Student: The target is a transposase from Streptosporangiaceae: MVTWHGPDGIQIDAITLDQRAVLKITQQINGRTYTLGYCRHPREVAVYVDLADLVEVIPFPQGHRLASRPS

The starting antibody Fv, numbered sequentially along each chain, is: VH: EVQLVQSGPELKKPGASVKVSCKASGYSSTLGNINWVRQAPGQGLEWMGWIRSSNYEPTYADDFKGRFVFSLDTSVSTAYLQISSLKAEDTAVYYCERNRPLLNWGQGTLVTVSS VL: DIQVTQSPSSLSASVGDRVTITCITSTDVFHMMNWYQQKPGKVPKLLISGAANLRPGVPSRFSGSGSGTDFTLTISSLQPEDVATYYCLQEDSFPLTFGQGTKVEIK

The predicted pose of the binder on its target:
Amino acid sequence: MVTWHGPDGIQIDAITLDQRAVLKITQQINGRTYTLGYCRHPREVAVYVDLADLVEVIPFPQGHRLASRPS
Amino acid sequence: EVQLVQSGPELKKPGASVKVSCKASGYSSTLGNINWVRQAPGQGLEWMGWIRSSNYEPTYADDFKGRFVFSLDTSVSTAYLQISSLKAEDTAVYYCERNRPLLNWGQGTLVTVSS
Amino acid sequence: DIQVTQSPSSLSASVGDRVTITCITSTDVFHMMNWYQQKPGKVPKLLISGAANLRPGVPSRFSGSGSGTDFTLTISSLQPEDVATYYCLQEDSFPLTFGQGTKVEIK
Repeated sequence: MVTWHGPDGIQIDAITLDQRAVLKITQQINGRTYTLGYCRHPREVAVYVDLADLVEVIPFPQGHRLASRPS
Repeated sequence: EVQLVQSGPELKKPGASVKVSCKASGYSSTLGNINWVRQAPGQGLEWMGWIRSSNYEPTYADDFKGRFVFSLDTSVSTAYLQISSLKAEDTAVYYCERNRPLLNWGQGTLVTVSS
Repeated sequence: DIQVTQSPSSLSASVGDRVTITCITSTDVFHMMNWYQQKPGKVPKLLISGAANLRPGVPSRFSGSGSGTDFTLTISSLQPEDVATYYCLQEDSFPLTFGQGTKVEIK
């Protein structure tokens, strides 16, 4: 699972919803997680947050992966 | 939390121009993407378009292509809506909104166009 | 452009009544439907995002359901403070499009 973090508690997760792969955008407020919306394509994330502020979270090193904003 | 503060109400004559400002405060890196929404008196909400701080490229809904111009000044964390050749039908409250979902609304700017 | 047909345009109900408002879209918008409450003279307030996700601080009597083309906002037990105009908004495709609004009154 690929997770991205943004400012103000923003988090983006790849999920399956209604048998469709989508990105789920959430916001953590006072220790609780609230869903802001969904995107079908990674470039649509930019409508929720500036892409320059995102950091990809990789739980373990993958050979070709770096901590970076989504492209 | 980012807060959006809009410029005050405007009273204009037909044919004039107006420039509404929308200043973000509490902002630490970028202005983000600014949406504009119009609400004529007694009417519903209408998305006008948006502008991205990353490339300064506006997208306009069809009814707003022409006399409506979005711009940004990121040095002062401010977005602008300029309306030229004002018509009476431009009388409305204009809201700005940062990013999506349309969650944090500016307080609105009433523009009144009256002969 | 995606057409969003909201109904009813107005309704009047008693305190405690169950109220339903519907939005139907001309094309599939998946789960990308939001619901807003606007009280007179106030800015719109987001109640529900992504069809069914309640925002912080919104009373649990509000709920959203649906996906694809048919969406419903429900107020399980109408309260006096719920008098407002309600709007849906599809956020799937540009241009973003609002429903026409539903004015909710008591009585």

All structures and binding effects here are computed predictions, not experimental measurements.

What happens with heavy-chain S54Q and light-chain N53D?

Tutor: Heavy-chain Ser54 has no steady contact, while light-chain Asn53 rests against target Thr35 and hydrogen-bonds to Tyr38. The pair is predicted to be helpful and becomes the current lead. Asp53 keeps the packing and hydrogen-bonds to Thr35 instead. Gln54 makes no lasting contact, so the aspartate is the likelier cause, though neither swap is tested alone.

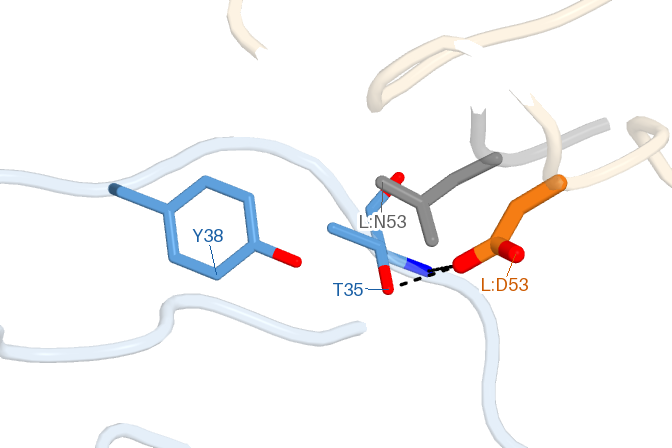
Light-chain N53D beside target Thr35 and Tyr38, with the old side chain gray, the new one orange and the target's residues blue. The close-ups each come from a single predicted structure, whose polar contacts are dashed; the discussion ignores those that don't recur across predictions.

Student: And light-chain M32A with P56F?

Tutor: Met32 lies against target Tyr38, and Pro56 against Tyr34. This design is predicted to be harmful. Ala32 loses its contact, and Phe56 only grazes target Arg32 and Tyr34. Weaker packing on the tyrosines may explain it, but either swap could be responsible.

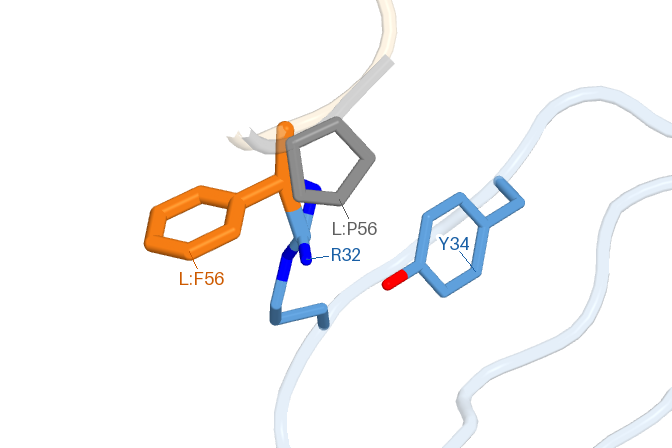
Light-chain P56F near target Arg32 and Tyr34, with the old binder laid onto the new pose.

Student: What about heavy-chain N99L and P101V?

Tutor: Asn99 packs against target Tyr48 and hydrogen-bonds to its backbone, while Pro101 sits against Leu36 and Tyr48. Together the swaps are predicted to be harmful. Leu99 touches target Val47, Tyr48 and Val49, but its side chain cannot hydrogen-bond. Val101 meets Ile10 instead, and heavy-chain Arg100 loses hold of Val47, suggesting the loop sits differently.

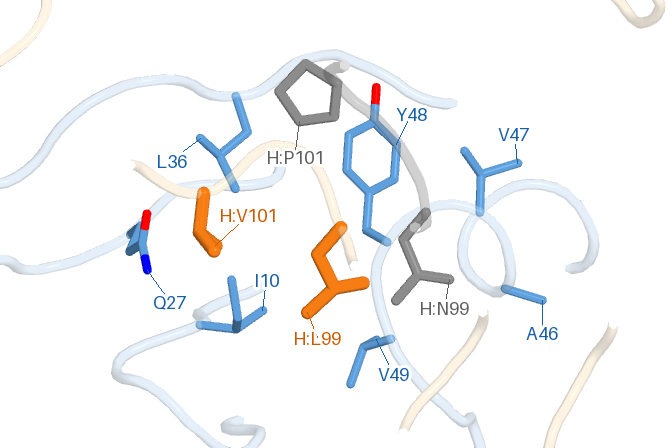
Heavy-chain N99L and P101V with target Ile10, Leu36, Val47, Tyr48 and Val49.

Student: How do light-chain F30R and G50D fare?

Tutor: Phe30 nestles among target Leu17, Arg20, Val22 and Tyr38, and Gly50 just brushes Thr35. The predicted effect is very harmful, with no reliable placement of the antibody. Arginine may suit that largely greasy patch poorly, or aspartate may crowd a spot where glycine fits.

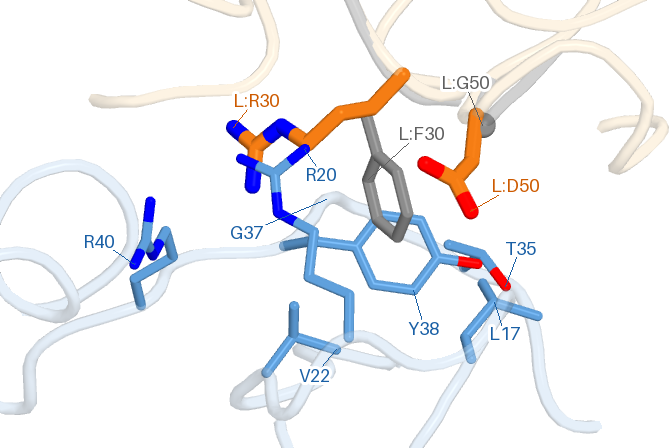
Light-chain F30R and G50D near target Leu17, Arg20, Val22, Thr35 and Tyr38, with the variant laid onto the earlier pose.

Student: Suppose we make heavy-chain P101L and light-chain L54M.

Tutor: Pro101 contacts target Leu36 and Tyr48, whereas Leu54 hardly reaches Tyr34. The combination is predicted to be harmful. Leu101 moves to target Gln27, Met54 has no steady partner, and heavy-chain Arg100 again lets go of Val47. Proline's rigid ring may help shape this loop.

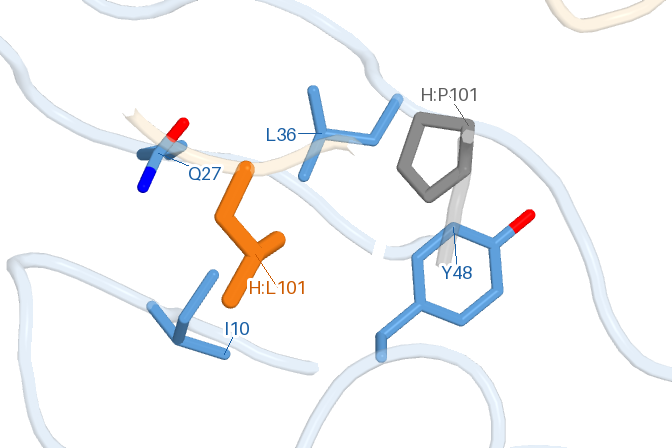
Heavy-chain P101L with target Gln27, Leu36 and Tyr48, the old binder laid onto the new pose.

Student: What does light-chain S49L do?

Tutor: This framework serine hydrogen-bonds to the backbone of target Thr35. Replacing it is predicted to be very harmful, and no dependable pose emerges. Leucine lacks the hydroxyl and is probably too bulky so close to the target's strand.

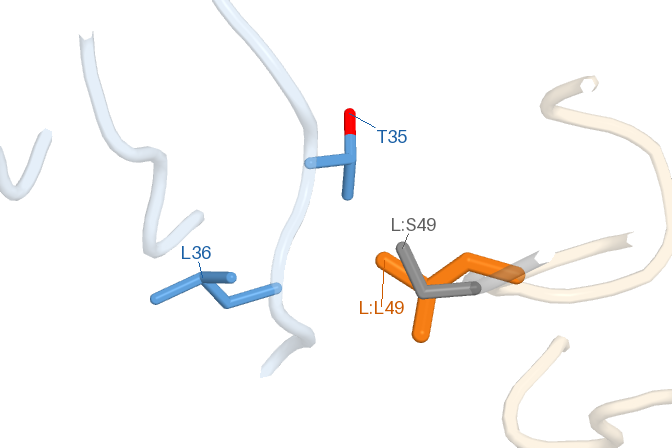
Light-chain S49L beside target Thr35 and Leu36.

Student: And light-chain D53F?

Tutor: Asp53 both packs against and hydrogen-bonds to target Thr35. Phenylalanine is predicted to be harmful here, leaving the binding geometry uncertain. Its ring cannot replace that bond, which suggests the site prefers a small polar group.

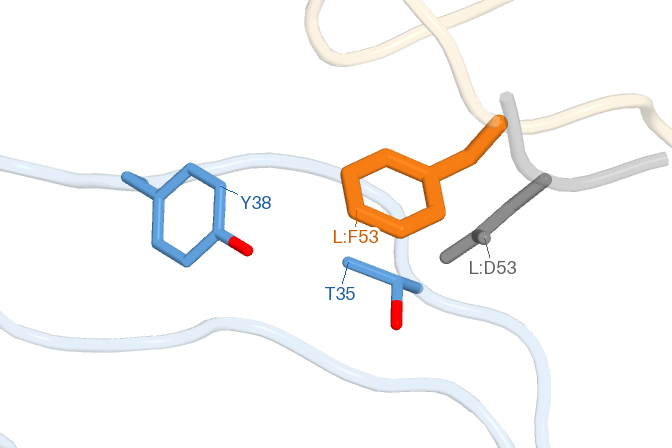
Light-chain D53F near target Thr35 and Tyr38.

Student: How about heavy-chain R100K with P101I?

Tutor: Arg100 lies on target Val47 and Tyr48, with a backbone-to-backbone hydrogen bond to Val47. Pro101 touches Leu36 and Tyr48. These swaps are predicted to be harmful. Ile101 keeps proline's partners, but Lys100 retains only the Val47 packing. Keeping the charge and the hydrophobic contact seems insufficient, perhaps because loop shape matters too.

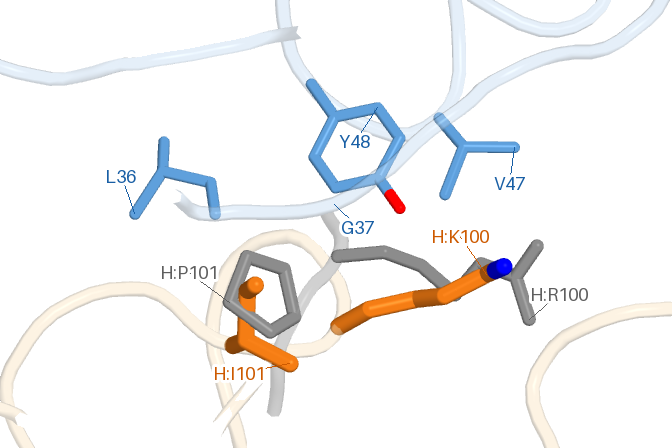
Heavy-chain R100K and P101I with target Leu36, Val47 and Tyr48.

Student: What comes of light-chain D53L and L54Q?

Tutor: Asp53 holds target Thr35, and Leu54 skims Tyr34. The pair is predicted to be very harmful, and the complex has no trustworthy pose. Losing aspartate's hydrogen bond would fit the D53F result, although Gln54 may contribute.

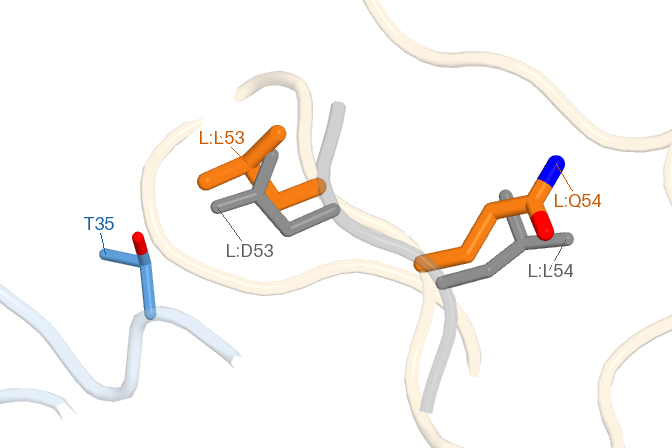
Light-chain D53L and L54Q near target Thr35.

Student: What if light-chain Phe30 changes, as F30W?

Tutor: Phe30 sits among target Leu17, Arg20, Val22 and Tyr38. The larger ring is predicted to be harmful. Trp30 keeps most of that packing, trades Arg20 for Arg40 and adds a hydrogen bond to Asp18, so the contacts don't explain the decline.

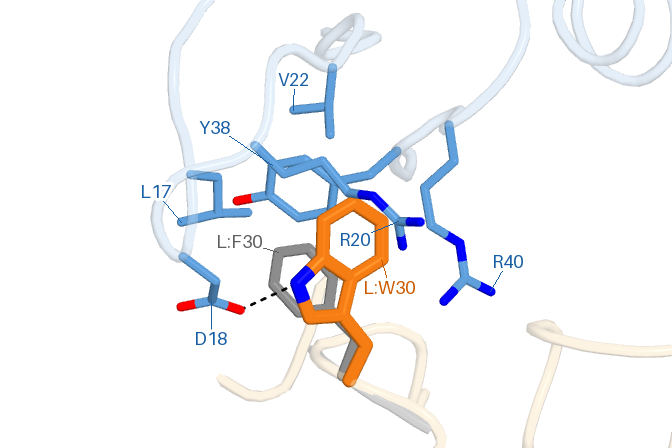
Light-chain F30W among target Leu17, Asp18, Arg20, Val22, Tyr38 and Arg40.

Student: And light-chain M32N?

Tutor: Met32 leans on target Tyr38. This swap is predicted to be helpful and joins the current lead. Asn32 keeps the packing and adds a hydrogen bond to the Tyr38 backbone. Its amide probably satisfies an exposed strand edge, as neither methionine nor alanine can.

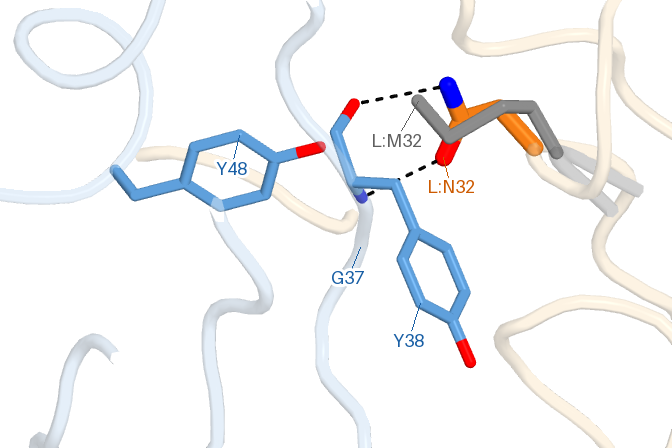
Light-chain M32N with target Gly37, Tyr38 and Tyr48.

Student: What about heavy-chain L103I with light-chain D53L?

Tutor: Leu103 barely reaches target Gln27, while Asp53 packs against Thr35 and now hydrogen-bonds to both its side chain and backbone. The design is predicted to be very harmful. Ile103 grazes target Leu36, and Leu53 still touches Thr35 but forms no hydrogen bond. That loss is the likely cause, since every hydrophobic replacement at 53 accompanies a decline.

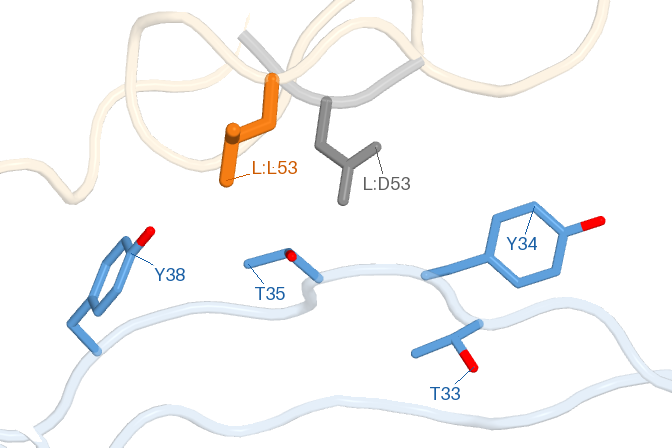
Light-chain D53L beside target Thr33, Tyr34, Thr35 and Tyr38.

Student: How does light-chain R55T turn out?

Tutor: Arg55 only brushes target Gln27, Ile29, Tyr34, Thr35 and Leu36. Threonine is predicted to be helpful, and the current lead takes it on. The pose shifts: Thr55 and heavy-chain Leu103 settle against target Tyr34, and heavy-chain Arg52 hydrogen-bonds to the Ala46 backbone. Removing a long, loosely engaged side chain may permit a better fit. Heavy-chain Arg100 loses its backbone bond to target Val47 here too, so that bond appears dispensable.

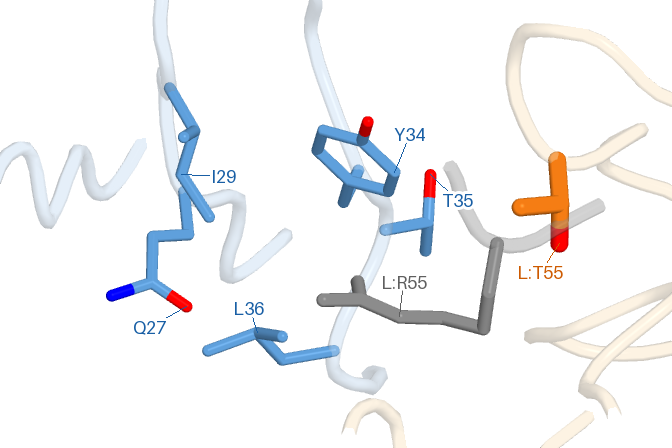
Light-chain R55T with target Gln27, Ile29, Tyr34, Thr35 and Leu36.

Student: And heavy-chain R100I?

Tutor: Arg100 rests on target Val47 and Tyr48. The swap is predicted to be harmless, with no real gain, and is not kept. Ile100 touches only Tyr48, suggesting that the positive charge is unnecessary.

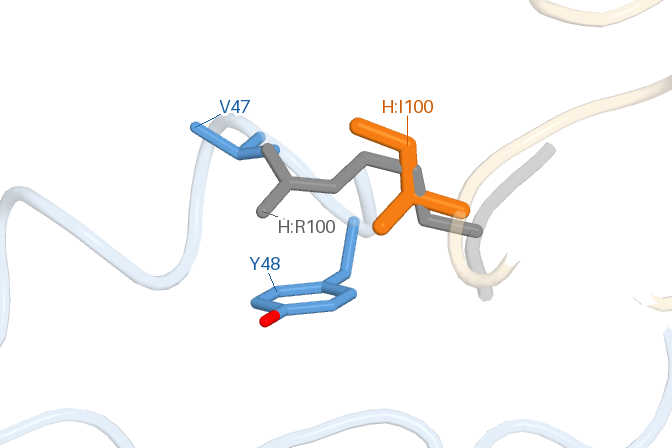
Heavy-chain R100I beside target Val47 and Tyr48.

Student: What does heavy-chain S29H do?

Tutor: Ser29 makes glancing contact with target Asp8. Histidine is predicted to be harmless, and the current lead stands. His29 has no steady partner, so this position probably contributes little.

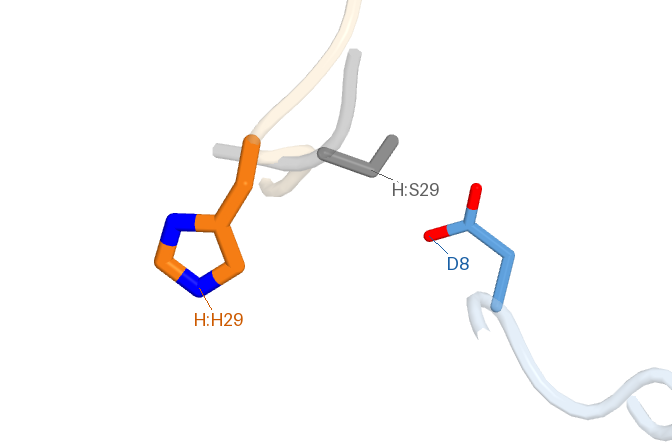
Heavy-chain S29H near target Asp8.

Student: How about heavy-chain W50T and light-chain E91F?

Tutor: Trp50 lies against target Val47, and Glu91 skims Leu36, Gly37 and Tyr48. Together they are predicted to be harmless, but neither is carried forward. Thr50 loses its contact and heavy-chain Arg52 its bond to target Ala46, while Phe91 packs against Leu36 and Gly37. Losses and gains may cancel.

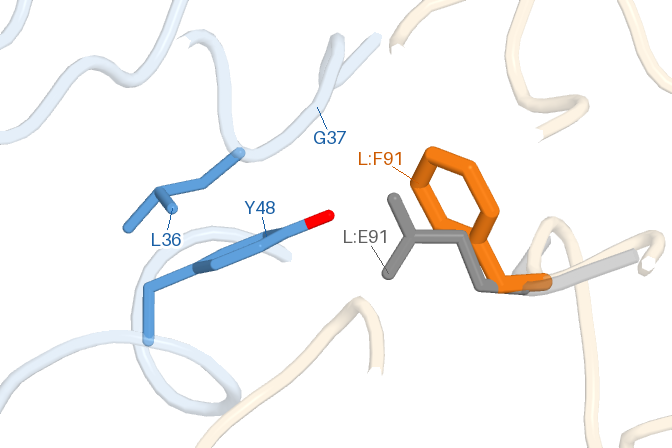
Light-chain E91F with target Leu36, Gly37 and Tyr48.

Student: And heavy-chain R100L with light-chain E91D?

Tutor: Arg100 covers target Val47 and Tyr48, while Glu91 lightly touches Leu36, Gly37 and Tyr48. This pair is predicted to be helpful and enters the current lead. Leu100 keeps both partners, unlike isoleucine, and Asp91 merely grazes Leu36. An uncharged side chain may suit that hydrophobic surface, but the contacts show no clear gain and neither swap is isolated.

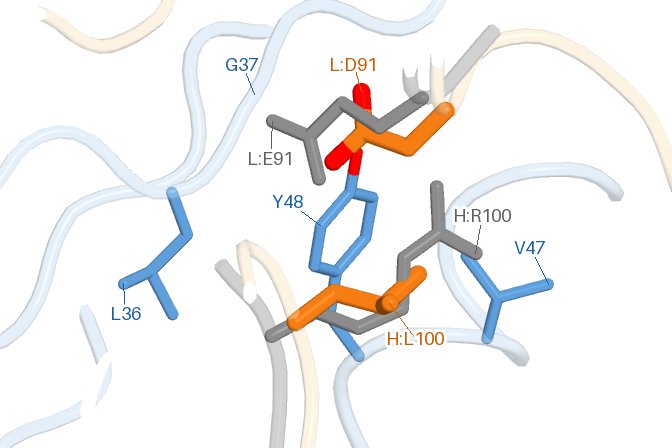
Heavy-chain R100L and light-chain E91D with target Leu36, Gly37, Val47 and Tyr48.

Student: Which design is best overall?

Tutor: That one, carrying heavy-chain S54Q and R100L with light-chain M32N, N53D, R55T and E91D. It is predicted to be far better than the start, with a confidently modelled interface: VH: EVQLVQSGPELKKPGASVKVSCKASGYSSTLGNINWVRQAPGQGLEWMGWIRSQNYEPTYADDFKGRFVFSLDTSVSTAYLQISSLKAEDTAVYYCERNLPLLNWGQGTLVTVSS VL: DIQVTQSPSSLSASVGDRVTITCITSTDVFHNMNWYQQKPGKVPKLLISGAADLTPGVPSRFSGSGSGTDFTLTISSLQPEDVATYYCLQDDSFPLTFGQGTKVEIK

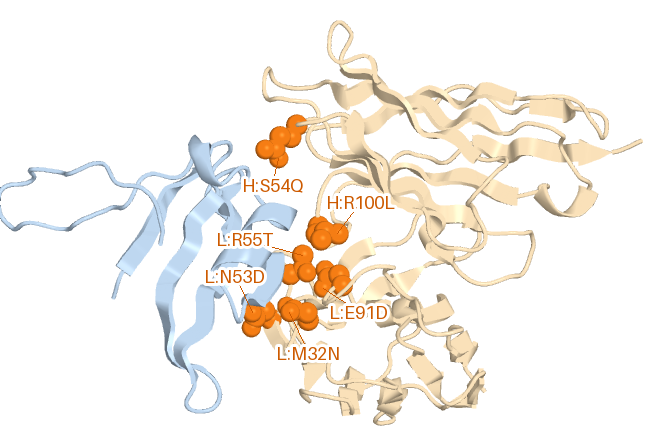
The whole final complex, with the target pale blue, the binder pale orange and side chains that differ from the start as orange spheres.

Student: So what does this target want from a binder?

Tutor: The predictions favor compact, polar light-chain residues along the target strand from Tyr34 to Tyr38. Ser49 and Asn32 bond to its backbone, and Thr55 and Pro56 rest on Tyr34. Asp53 hydrogen-bonds to Thr35 and Tyr38 and, in the final model, forms a salt bridge with Lys24.

Nearby, light-chain Phe30 covers target Val22, Tyr38 and Arg40, and light-chain His31 bonds to Asp18. The heavy chain supplies hydrophobic packing, with Trp50 on target Val47, Leu100 on Val47 and Tyr48, and Pro101 on Leu36. Salt bridges also join light-chain Asp92 to target Arg40 and heavy-chain Arg98 to Asp8, though no swap tests them.

The predictions argue against bulky hydrophobic side chains at light-chain 49 and 53, tryptophan at 30 and a long arginine at 55. Replacing heavy-chain Pro101 also looks unfavorable, although that evidence comes only from paired swaps.